Editing a nanobody against a bacterial plasmid stabilization protein

The target is a bacterial plasmid stabilization protein, or possibly one domain of it. The binding site covers a helical surface and the neighbouring strand near its N-terminus. The binder is a nanobody of 117 residues. Nothing here was made or assayed, and all structures and effects on binding are computed predictions.

Target sequence: MVWIVQLARSAKRTLDRAPARDRARLIEALAAMADNPFGGDIGRLKNQPATFRRRVGAFRIFFDVDPDRQVVAVVDIRRRTSATY

Starting nanobody sequence: QVQLQESGGGLVQPGGSLRLSCAASGSISNAYFMGWYRQAPGKQREPVAISTIVGITLYAEPVKGRFTISRDNAQNKVYLQMNSLKPEDTAVYYCWLLGLGSSDISWGQGTQVTVSS

This is the structural model for those sequences.
Amino acid sequence: MVWIVQLARSAKRTLDRAPARDRARLIEALAAMADNPFGGDIGRLKNQPATFRRRVGAFRIFFDVDPDRQVVAVVDIRRRTSATY
Amino acid sequence: QVQLQESGGGLVQPGGSLRLSCAASGSISNAYFMGWYRQAPGKQREPVAISTIVGITLYAEPVKGRFTISRDNAQNKVYLQMNSLKPEDTAVYYCWLLGLGSSDISWGQGTQVTVSS
């Protein structure tokens, strides 16, 4: 089943600003989500703006799924750079 | 904002072929996703084919092996080659883009494909 991927403004901004190698990896992950939104390293979230999180290297893709419209709605993409201290 | 216009639809017999074109009003070189979806009378729209900027393509199961999506960045066009057409392929076909300028998907007006004896 093929899904339509939608990007919120913040998610698109992160994608546009990512280094080229990271952007290619993120686009590959988004393509995999268009094929199967739950096929990767997925975590379910509670009390968050998005229901799910997919890990992609140093990045996290936050998304919801609308089965009735076959849409994967990407709410945010964040670089996980939180240091130890 | 990029505007899209589909063409190439028409009436064709089962087993025939059509090539749909989608002309964009601006550059498509930075579109992360491009694709086609279709809507038959009385049905929900459905994705048909997706092409990504990194060279990955995806096809809906009913069209695998029969349809081929391609892009021409120099001419700002996206194509859908449709072979071995069946009556079930009868629908309005729309192209769409993701990743140009805004976060919104740009949509075309659609082109009618009718497969009938």
């Amino acid at each position: 089943m093929v899904w339509i991927v939608q990007l919120a403004r913040s998610a698109k901004r992160t994608l546009d600003r990512a280094p080229a190698r990271d952007r290619a990896r993120l686009i590959e992950a988004l393509a995999a989500m268009a094929d199967n939104p739950f096929g990767g390293d997925i975590g379910r979230l509670k009390n968050q703006p998005a229901t799910f999180r997919r890990r992609v290297g140093a990045f996290r893709i936050f998304f919801d799924v609308d089965p009735d419209r076959q849409v994967v709605a990407v709410v945010d993409i964040r670089r996980r750079t939180s240091a130890t201290y | 904002q990029v505007q899209l216009q589909e063409s190439g639809g028409g009436l064709v017999q089962p087993g025939g072929s059509l090539r749909l074109s989608c002309a964009a009003s601006g550059s498509i070189s930075n579109a992360y996703f491009m694709g086609w979806y279709r809507q038959a009378p009385g049905k929900q729209r459905e994705p048909v084919a997706i092409s990504t900027i990194v060279g990955i393509t995806l096809y809906a199961e009913p069209v695998k092996g029969r349809f081929t999506i391609s892009r021409d960045n120099a001419q700002n066009k996206v194509y859908l080659q449709m072979n071995s057409l069946k009556p079930e392929d009868t629908a309005v076909y729309y192209c769409w883009l993701l990743g140009l300028g805004s976060s919104d998907i740009s949509w075309g007006q659609g082109t009618q494909v009718t497969v009938s004896s």

Residues are numbered sequentially along each chain, without an antibody numbering scheme. In the starting model, the nanobody's CDR1 and CDR2 lie against the target's helices, while framework Pro47 and CDR3 Leu98 meet the target's N-terminal segment. Every edit is made in the nanobody, and each design is built on and compared with the running best, initially the starting sequence.

1. The first design is p.Val54Trp + p.Leu100Tyr. Val54 in CDR2 rests on target Ala24 and Ile27, and Leu100 in CDR3 only grazes target Lys12. The pair is predicted to weaken binding greatly and is dropped. No reliable complex emerges. Tryptophan may be too bulky against the helix, but its effect cannot be separated from that of the tyrosine.

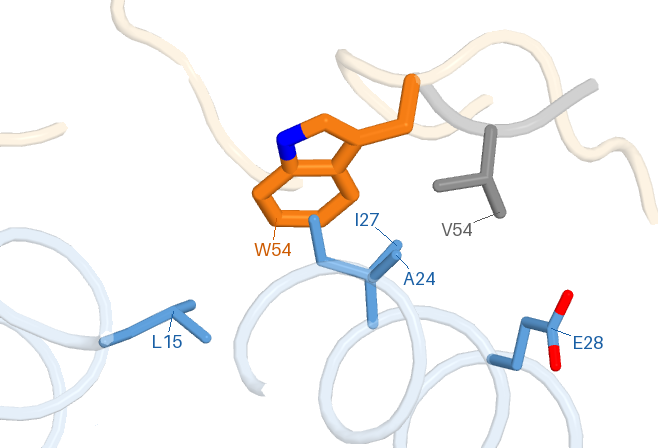
The site of p.Val54Trp, with the old side chain in gray, the new one in orange, and target Leu15, Ala24, Ile27 and Glu28 in blue. Only one of the repeated predictions is pictured each time, with dashes for its possible hydrogen bonds; the text goes by what most predictions agree on, which may be fewer bonds.

2. In p.Ile56Asn + p.Ser103Tyr, the CDR2 isoleucine being replaced lies against target Glu28 and Ala31, and the CDR3 serine brushes target Leu7 through Arg9 and Lys12. Predicted binding is reduced, so neither edit is kept. Asn56 retains only Ala31, and Tyr103 finds no stable partner. Lost nonpolar packing at 56 is a plausible cause, though either edit could be responsible.

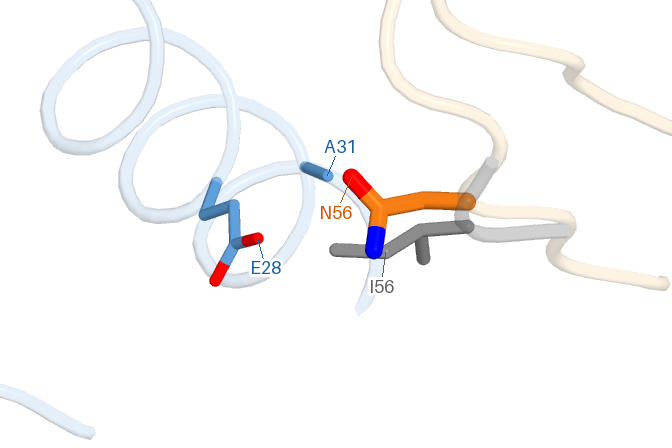
Edit p.Ile56Asn beside target Glu28 and Ala31.

3. Edit p.Leu58Tyr changes a CDR2 leucine that contacts target Ala34 and Asp35. The modelled interaction gets much weaker, and the edit is set aside. The nanobody can no longer be placed with confidence, which suggests that a broad, rigid ring fits poorly at this end of the helix.

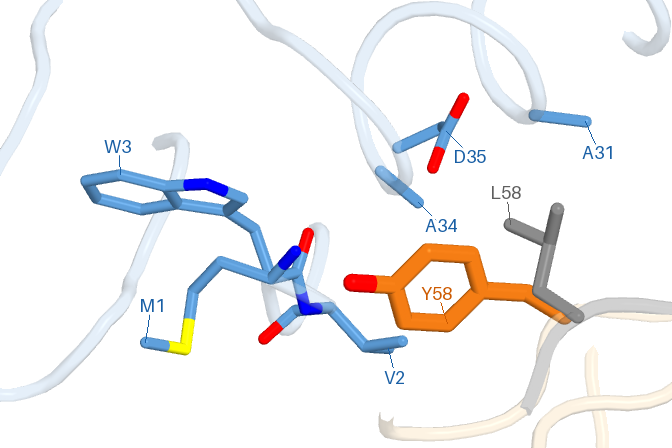
Edit p.Leu58Tyr, with the variant laid onto the earlier design's pose, near target Met1, Val2, Trp3, Ala31, Ala34 and Asp35.

4. Edit p.Leu58Pro replaces the same leucine, with its contacts to target Ala34 and Asp35. This design comes out behind in the prediction and is discarded. Pro58 touches target Ala31 instead, and nanobody Tyr32 adds packing against target Lys12 and Asp16. Proline is probably too short to reach the leucine's partners, and it may also distort the backbone.

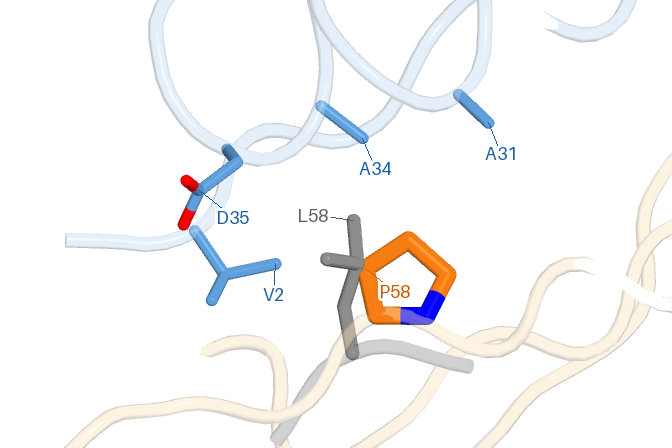
Edit p.Leu58Pro among target Val2, Ala31, Ala34 and Asp35.

5. The design p.Leu58Tyr + p.Gly99Ala alters Leu58, still against target Ala34 and Asp35, and a CDR3 glycine in faint contact with target Lys12. It is predicted to be strongly deleterious and is not retained. Again there is no trustworthy pose. Tyr58 alone has the same effect, so little can be learned about Ala99, except that it offers no rescue.

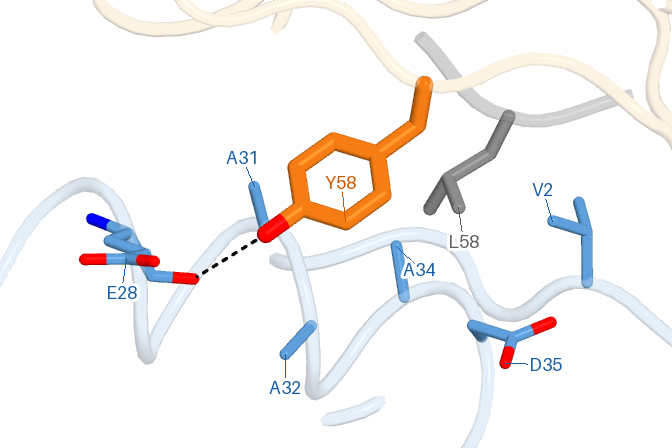
Edit p.Leu58Tyr near target Val2, Glu28, Ala31, Ala32, Ala34 and Asp35.

6. Next is p.Tyr32Phe + p.Leu58Phe. Tyr32 in CDR1 lies against target Leu15, Arg23 and Ile27 and hydrogen-bonds to target Asp16, while Leu58 meets target Ala34 and Asp35. Predicted binding is sharply reduced, and the starting sequence remains the running best. The model settles on no convincing arrangement. Removing the hydroxyl at 32 and placing another ring at 58 could each be costly.

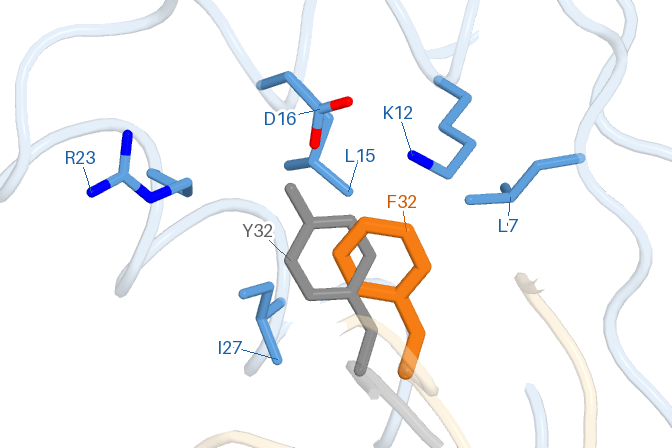
Edit p.Tyr32Phe among target Leu7, Lys12, Leu15, Asp16, Arg23 and Ile27.

7. With p.Leu58Lys + p.Ser102Asp, the leucine on target Ala34 and Asp35 changes along with a CDR3 serine that skims target Lys12. The pair is predicted to strengthen binding and becomes the running best. Lys58 forms a salt bridge with target Asp35 and lies against Met1 and Ala31, while Asp102 contacts target Arg9. Nanobody Pro47 and Ile50 pick up target Met1, although some CDR2 packing on target Val2, Ile27 and Ala31 is lost. Both new side chains meet opposite charges, which probably helps, but neither can be credited alone.

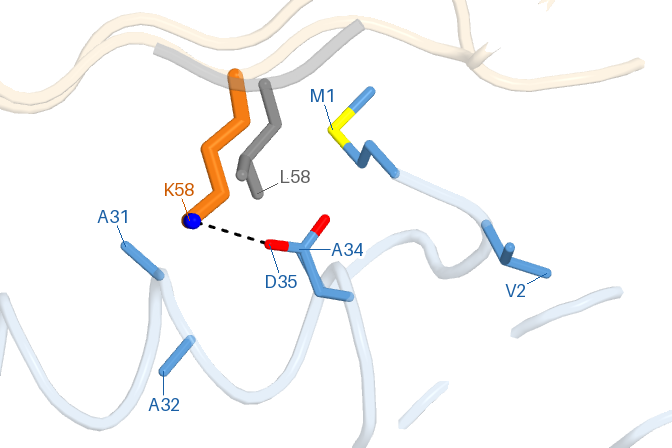
Edit p.Leu58Lys with target Met1, Val2, Ala31, Ala32, Ala34 and Asp35.

8. Edit p.Gly101Glu adds a side chain to a CDR3 residue that, in the running best, makes only glancing contact with target Lys12. It is predicted to be neutral, and glycine stays. Glu101 is just as loosely associated with Lys12, so an opposite charge nearby apparently adds little without a close pairing.

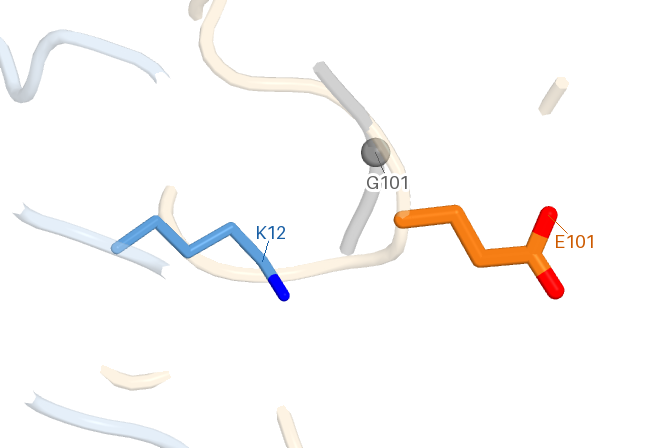
Edit p.Gly101Glu beside target Lys12.

9. Edit p.Tyr32Ile replaces the ring that lies on target Leu15, Arg23 and Ile27 and now hydrogen-bonds to both the backbone and side chain of target Asp16. The modelled interaction gets weaker, so tyrosine is retained. Ile32 contacts target Lys12, Leu15 and Ile27, but loses Arg23 and the hydrogen bonds. This position seems to need a polar tip as well as a nonpolar body.

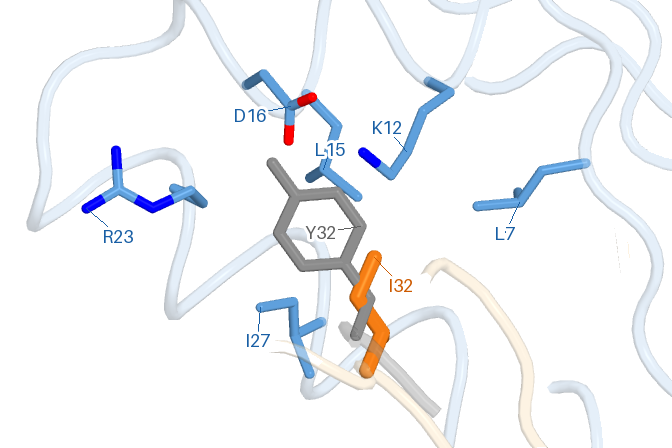
Edit p.Tyr32Ile surrounded by target Leu7, Lys12, Leu15, Asp16, Arg23 and Ile27.

10. Edit p.Leu100Lys acts on the CDR3 leucine at the fringe of target Lys12. Predicted binding is improved, and the edit joins the running best. Lys100 lies against target Asp16, to which the backbone of nanobody Gly101 now hydrogen-bonds. Nanobody Leu98 gains target Lys12, while Tyr32 gives up its bond to the Asp16 backbone. Attraction to the aspartate may help seat the loop, although no salt bridge appears.

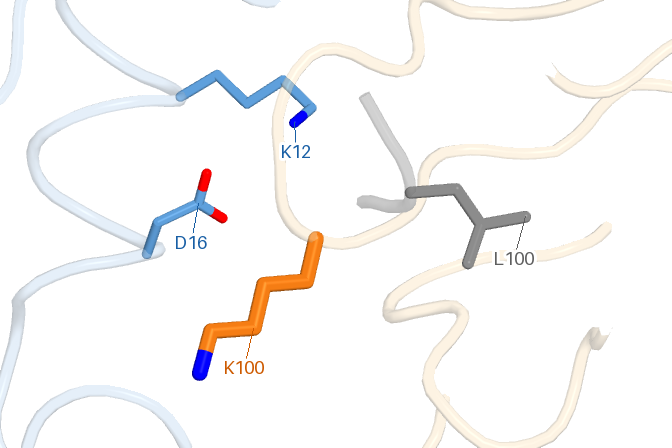
Edit p.Leu100Lys near target Lys12 and Asp16, with the old binder laid onto the new pose.

11. Edit p.Lys100Glu reverses the charge of the residue resting on target Asp16. The design comes out far behind in the prediction, and lysine stays. Glu100 contacts target Lys12 instead. Nanobody Phe33 loses target Ile27, and Pro47 and Ile50 lose target Met1. Repulsion from Asp16 may displace the loop and disturb the wider interface, consistent with the order lysine, leucine, glutamate at this position.

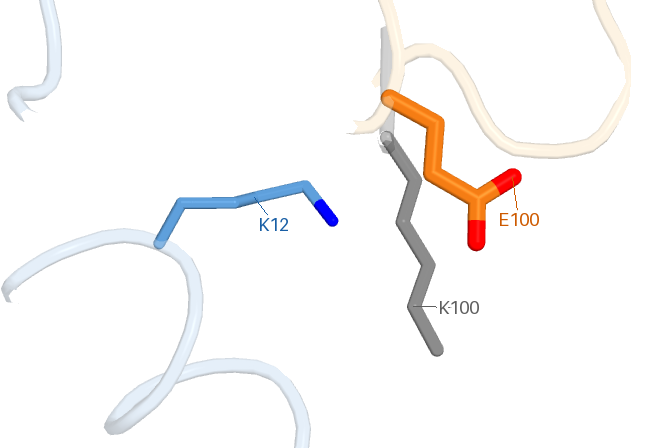
Edit p.Lys100Glu near target Lys12, with the old binder laid onto the new pose.

12. Edit p.Gly99Arg changes a CDR3 glycine whose backbone now hydrogen-bonds to target Lys12. It is predicted to be beneficial and is carried forward. Arg99 keeps that bond without adding a side-chain contact. Elsewhere, nanobody Asp104 gains a salt bridge with target Arg9, and Ile50 loses target Ala31. The benefit may be indirect, through the shape of the loop, but the contacts do not establish this.

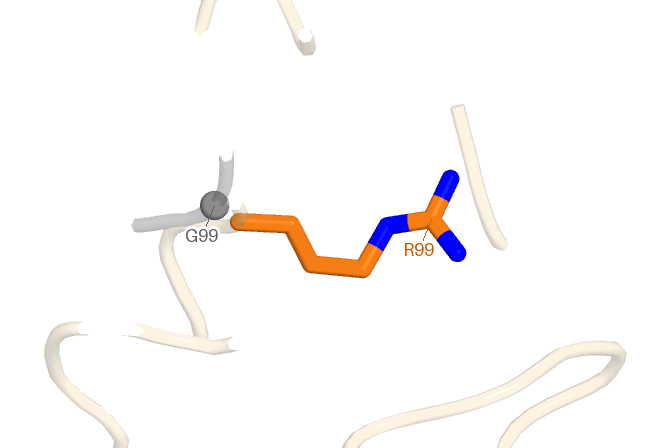
Edit p.Gly99Arg, with no target residue close enough to be drawn.

13. Edit p.Arg99Tyr replaces that arginine, which meets target Lys12 through its backbone. The change is predicted to weaken binding and is not kept. The backbone bond survives, and nanobody Tyr32 loses target Lys12, while other nanobody residues gain target Val2 and Ala31. These shifts do not clearly explain the result, but simply having a large side chain at 99 appears insufficient.

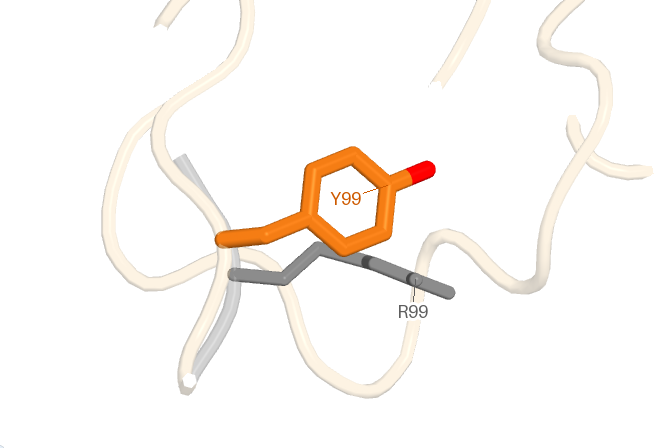
Edit p.Arg99Tyr, with no target residue near enough to show.

14. Edit p.Phe33Leu concerns a CDR1 ring seated on target Ile27 and Leu30. This edit is predicted to be deleterious, so phenylalanine remains. Leu33 hardly reaches Ile27, nanobody Val54 loses that same residue, and the salt bridge from nanobody Asp104 to target Arg9 disappears. The smaller side chain probably underfills a hydrophobic patch that steadies the whole pose.

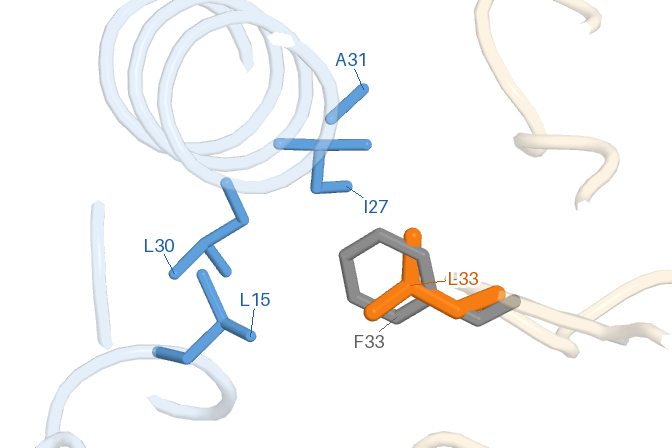
Edit p.Phe33Leu facing target Leu15, Ile27, Leu30 and Ala31.

15. Edit p.Ser103Asp alters a CDR3 serine in light contact with target Arg9. Predicted binding is essentially unchanged, as is the running best. Asp103 only brushes target Arg9 and Lys12, probably too loosely for its charge to matter.

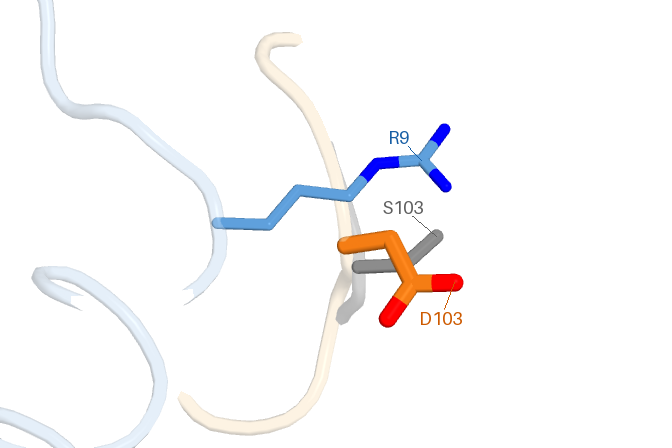
Edit p.Ser103Asp beside target Arg9.

16. Edit p.Tyr59Phe removes the hydroxyl from a CDR2 residue joined to target Met1 by a hydrogen bond between backbones. The modelled interaction is about as strong as before, and the edit is not adopted. Phe59 makes the same bond, which needs no hydroxyl.

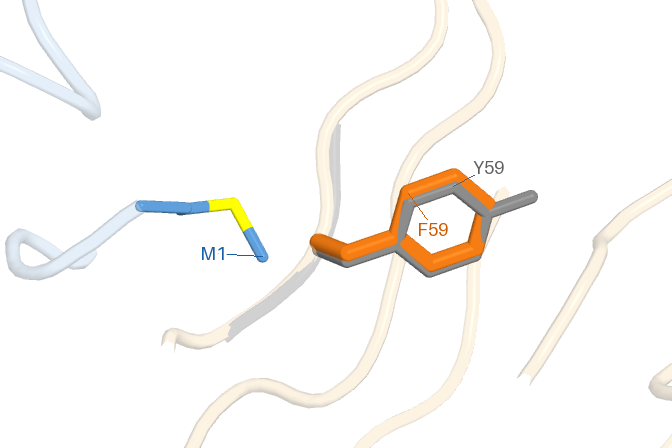
Edit p.Tyr59Phe next to target Met1.

17. The design p.Val54Leu + p.Ser103Asp changes the valine on target Ala24 and Ile27 and the serine at the edge of target Arg9. It comes out level in the prediction, leaving the running best in place. Leu54 keeps both partners, and Asp103 again skims target Arg9 and Lys12. Since Asp103 alone is predicted to be neutral, position 54 seems to tolerate a slightly larger aliphatic group.

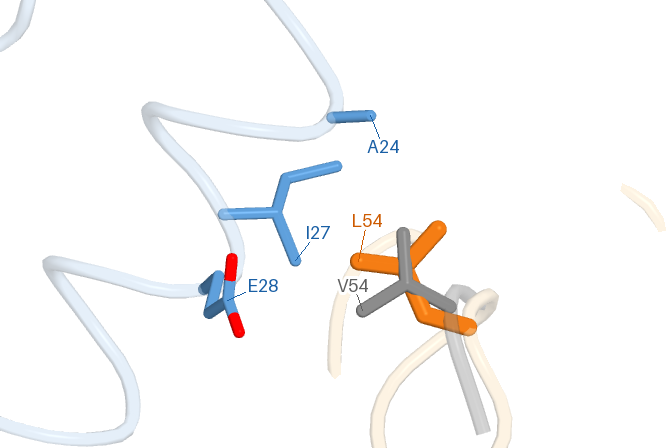
Edit p.Val54Leu against target Ala24, Ile27 and Glu28.

18. Edit p.Leu98Glu replaces a CDR3 leucine that now lies against target Lys12. Predicted binding is reduced, and leucine is kept. Glu98 contacts target Gln6, Leu7 and Lys12 and hydrogen-bonds to the Leu7 backbone. However, nanobody Tyr32 loses target Arg23 and trades its bond to the target Asp16 side chain for one to the backbone, while Phe33 loses target Ile27. The new contacts may not repay this disturbance of CDR1 or the cost of partly burying a charge.

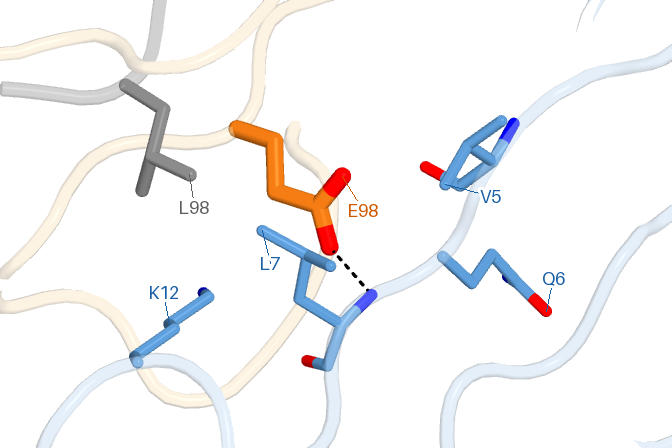
Edit p.Leu98Glu among target Val5, Gln6, Leu7 and Lys12.

The overall best is design 12, which carries p.Leu58Lys + p.Gly99Arg + p.Leu100Lys + p.Ser102Asp. It comes out far ahead of the starting nanobody in the prediction, and its interface is modelled with confidence.

Final nanobody sequence: QVQLQESGGGLVQPGGSLRLSCAASGSISNAYFMGWYRQAPGKQREPVAISTIVGITKYAEPVKGRFTISRDNAQNKVYLQMNSLKPEDTAVYYCWLLRKGDSDISWGQGTQVTVSS

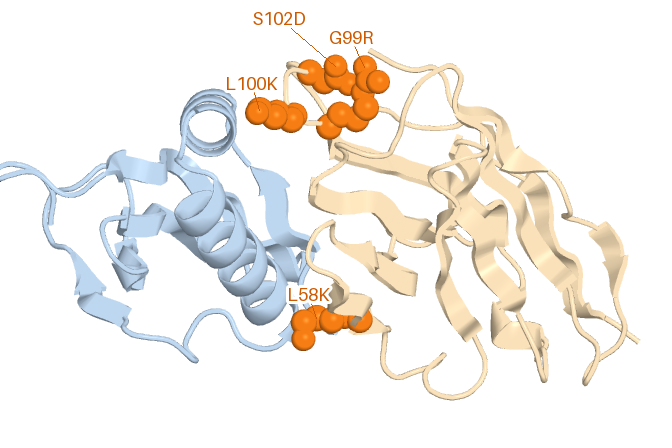
The whole final complex, with the target in pale blue, the nanobody in pale orange, and side chains that differ from the start as orange spheres.

Against this target, the predictions favor a hydrophobic centre bordered by matched charges. At the centre, nanobody position 32 suits tyrosine, which covers target Leu15 and Ile27 and hydrogen-bonds to Asp16. Position 33 suits phenylalanine on target Ile27 and Leu30. Position 54 accepts valine or leucine, and isoleucine at 56 and leucine at 98 are best left in place. The nanobody's Pro47, Ile50 and the backbone of residue 59 hold the target's N-terminus.

Around this centre, the favored design has a flexible, positive lysine at 58 paired with target Asp35, an edit made only together with Asp102. In CDR3, the predictions favor lysine at 100 near target Asp16, despite the like charge of target Arg23 nearby, and arginine at 99 for less certain reasons. The backbone of this loop hydrogen-bonds to target Lys12 and Asp16, and its Asp104 pairs with target Arg9, whereas acids at 101 or 103 bring no predicted gain. The predictions argue against aromatic rings or proline at 58, glutamate at 98 or 100, tyrosine at 99, and smaller aliphatic replacements for the rings at 32 and 33.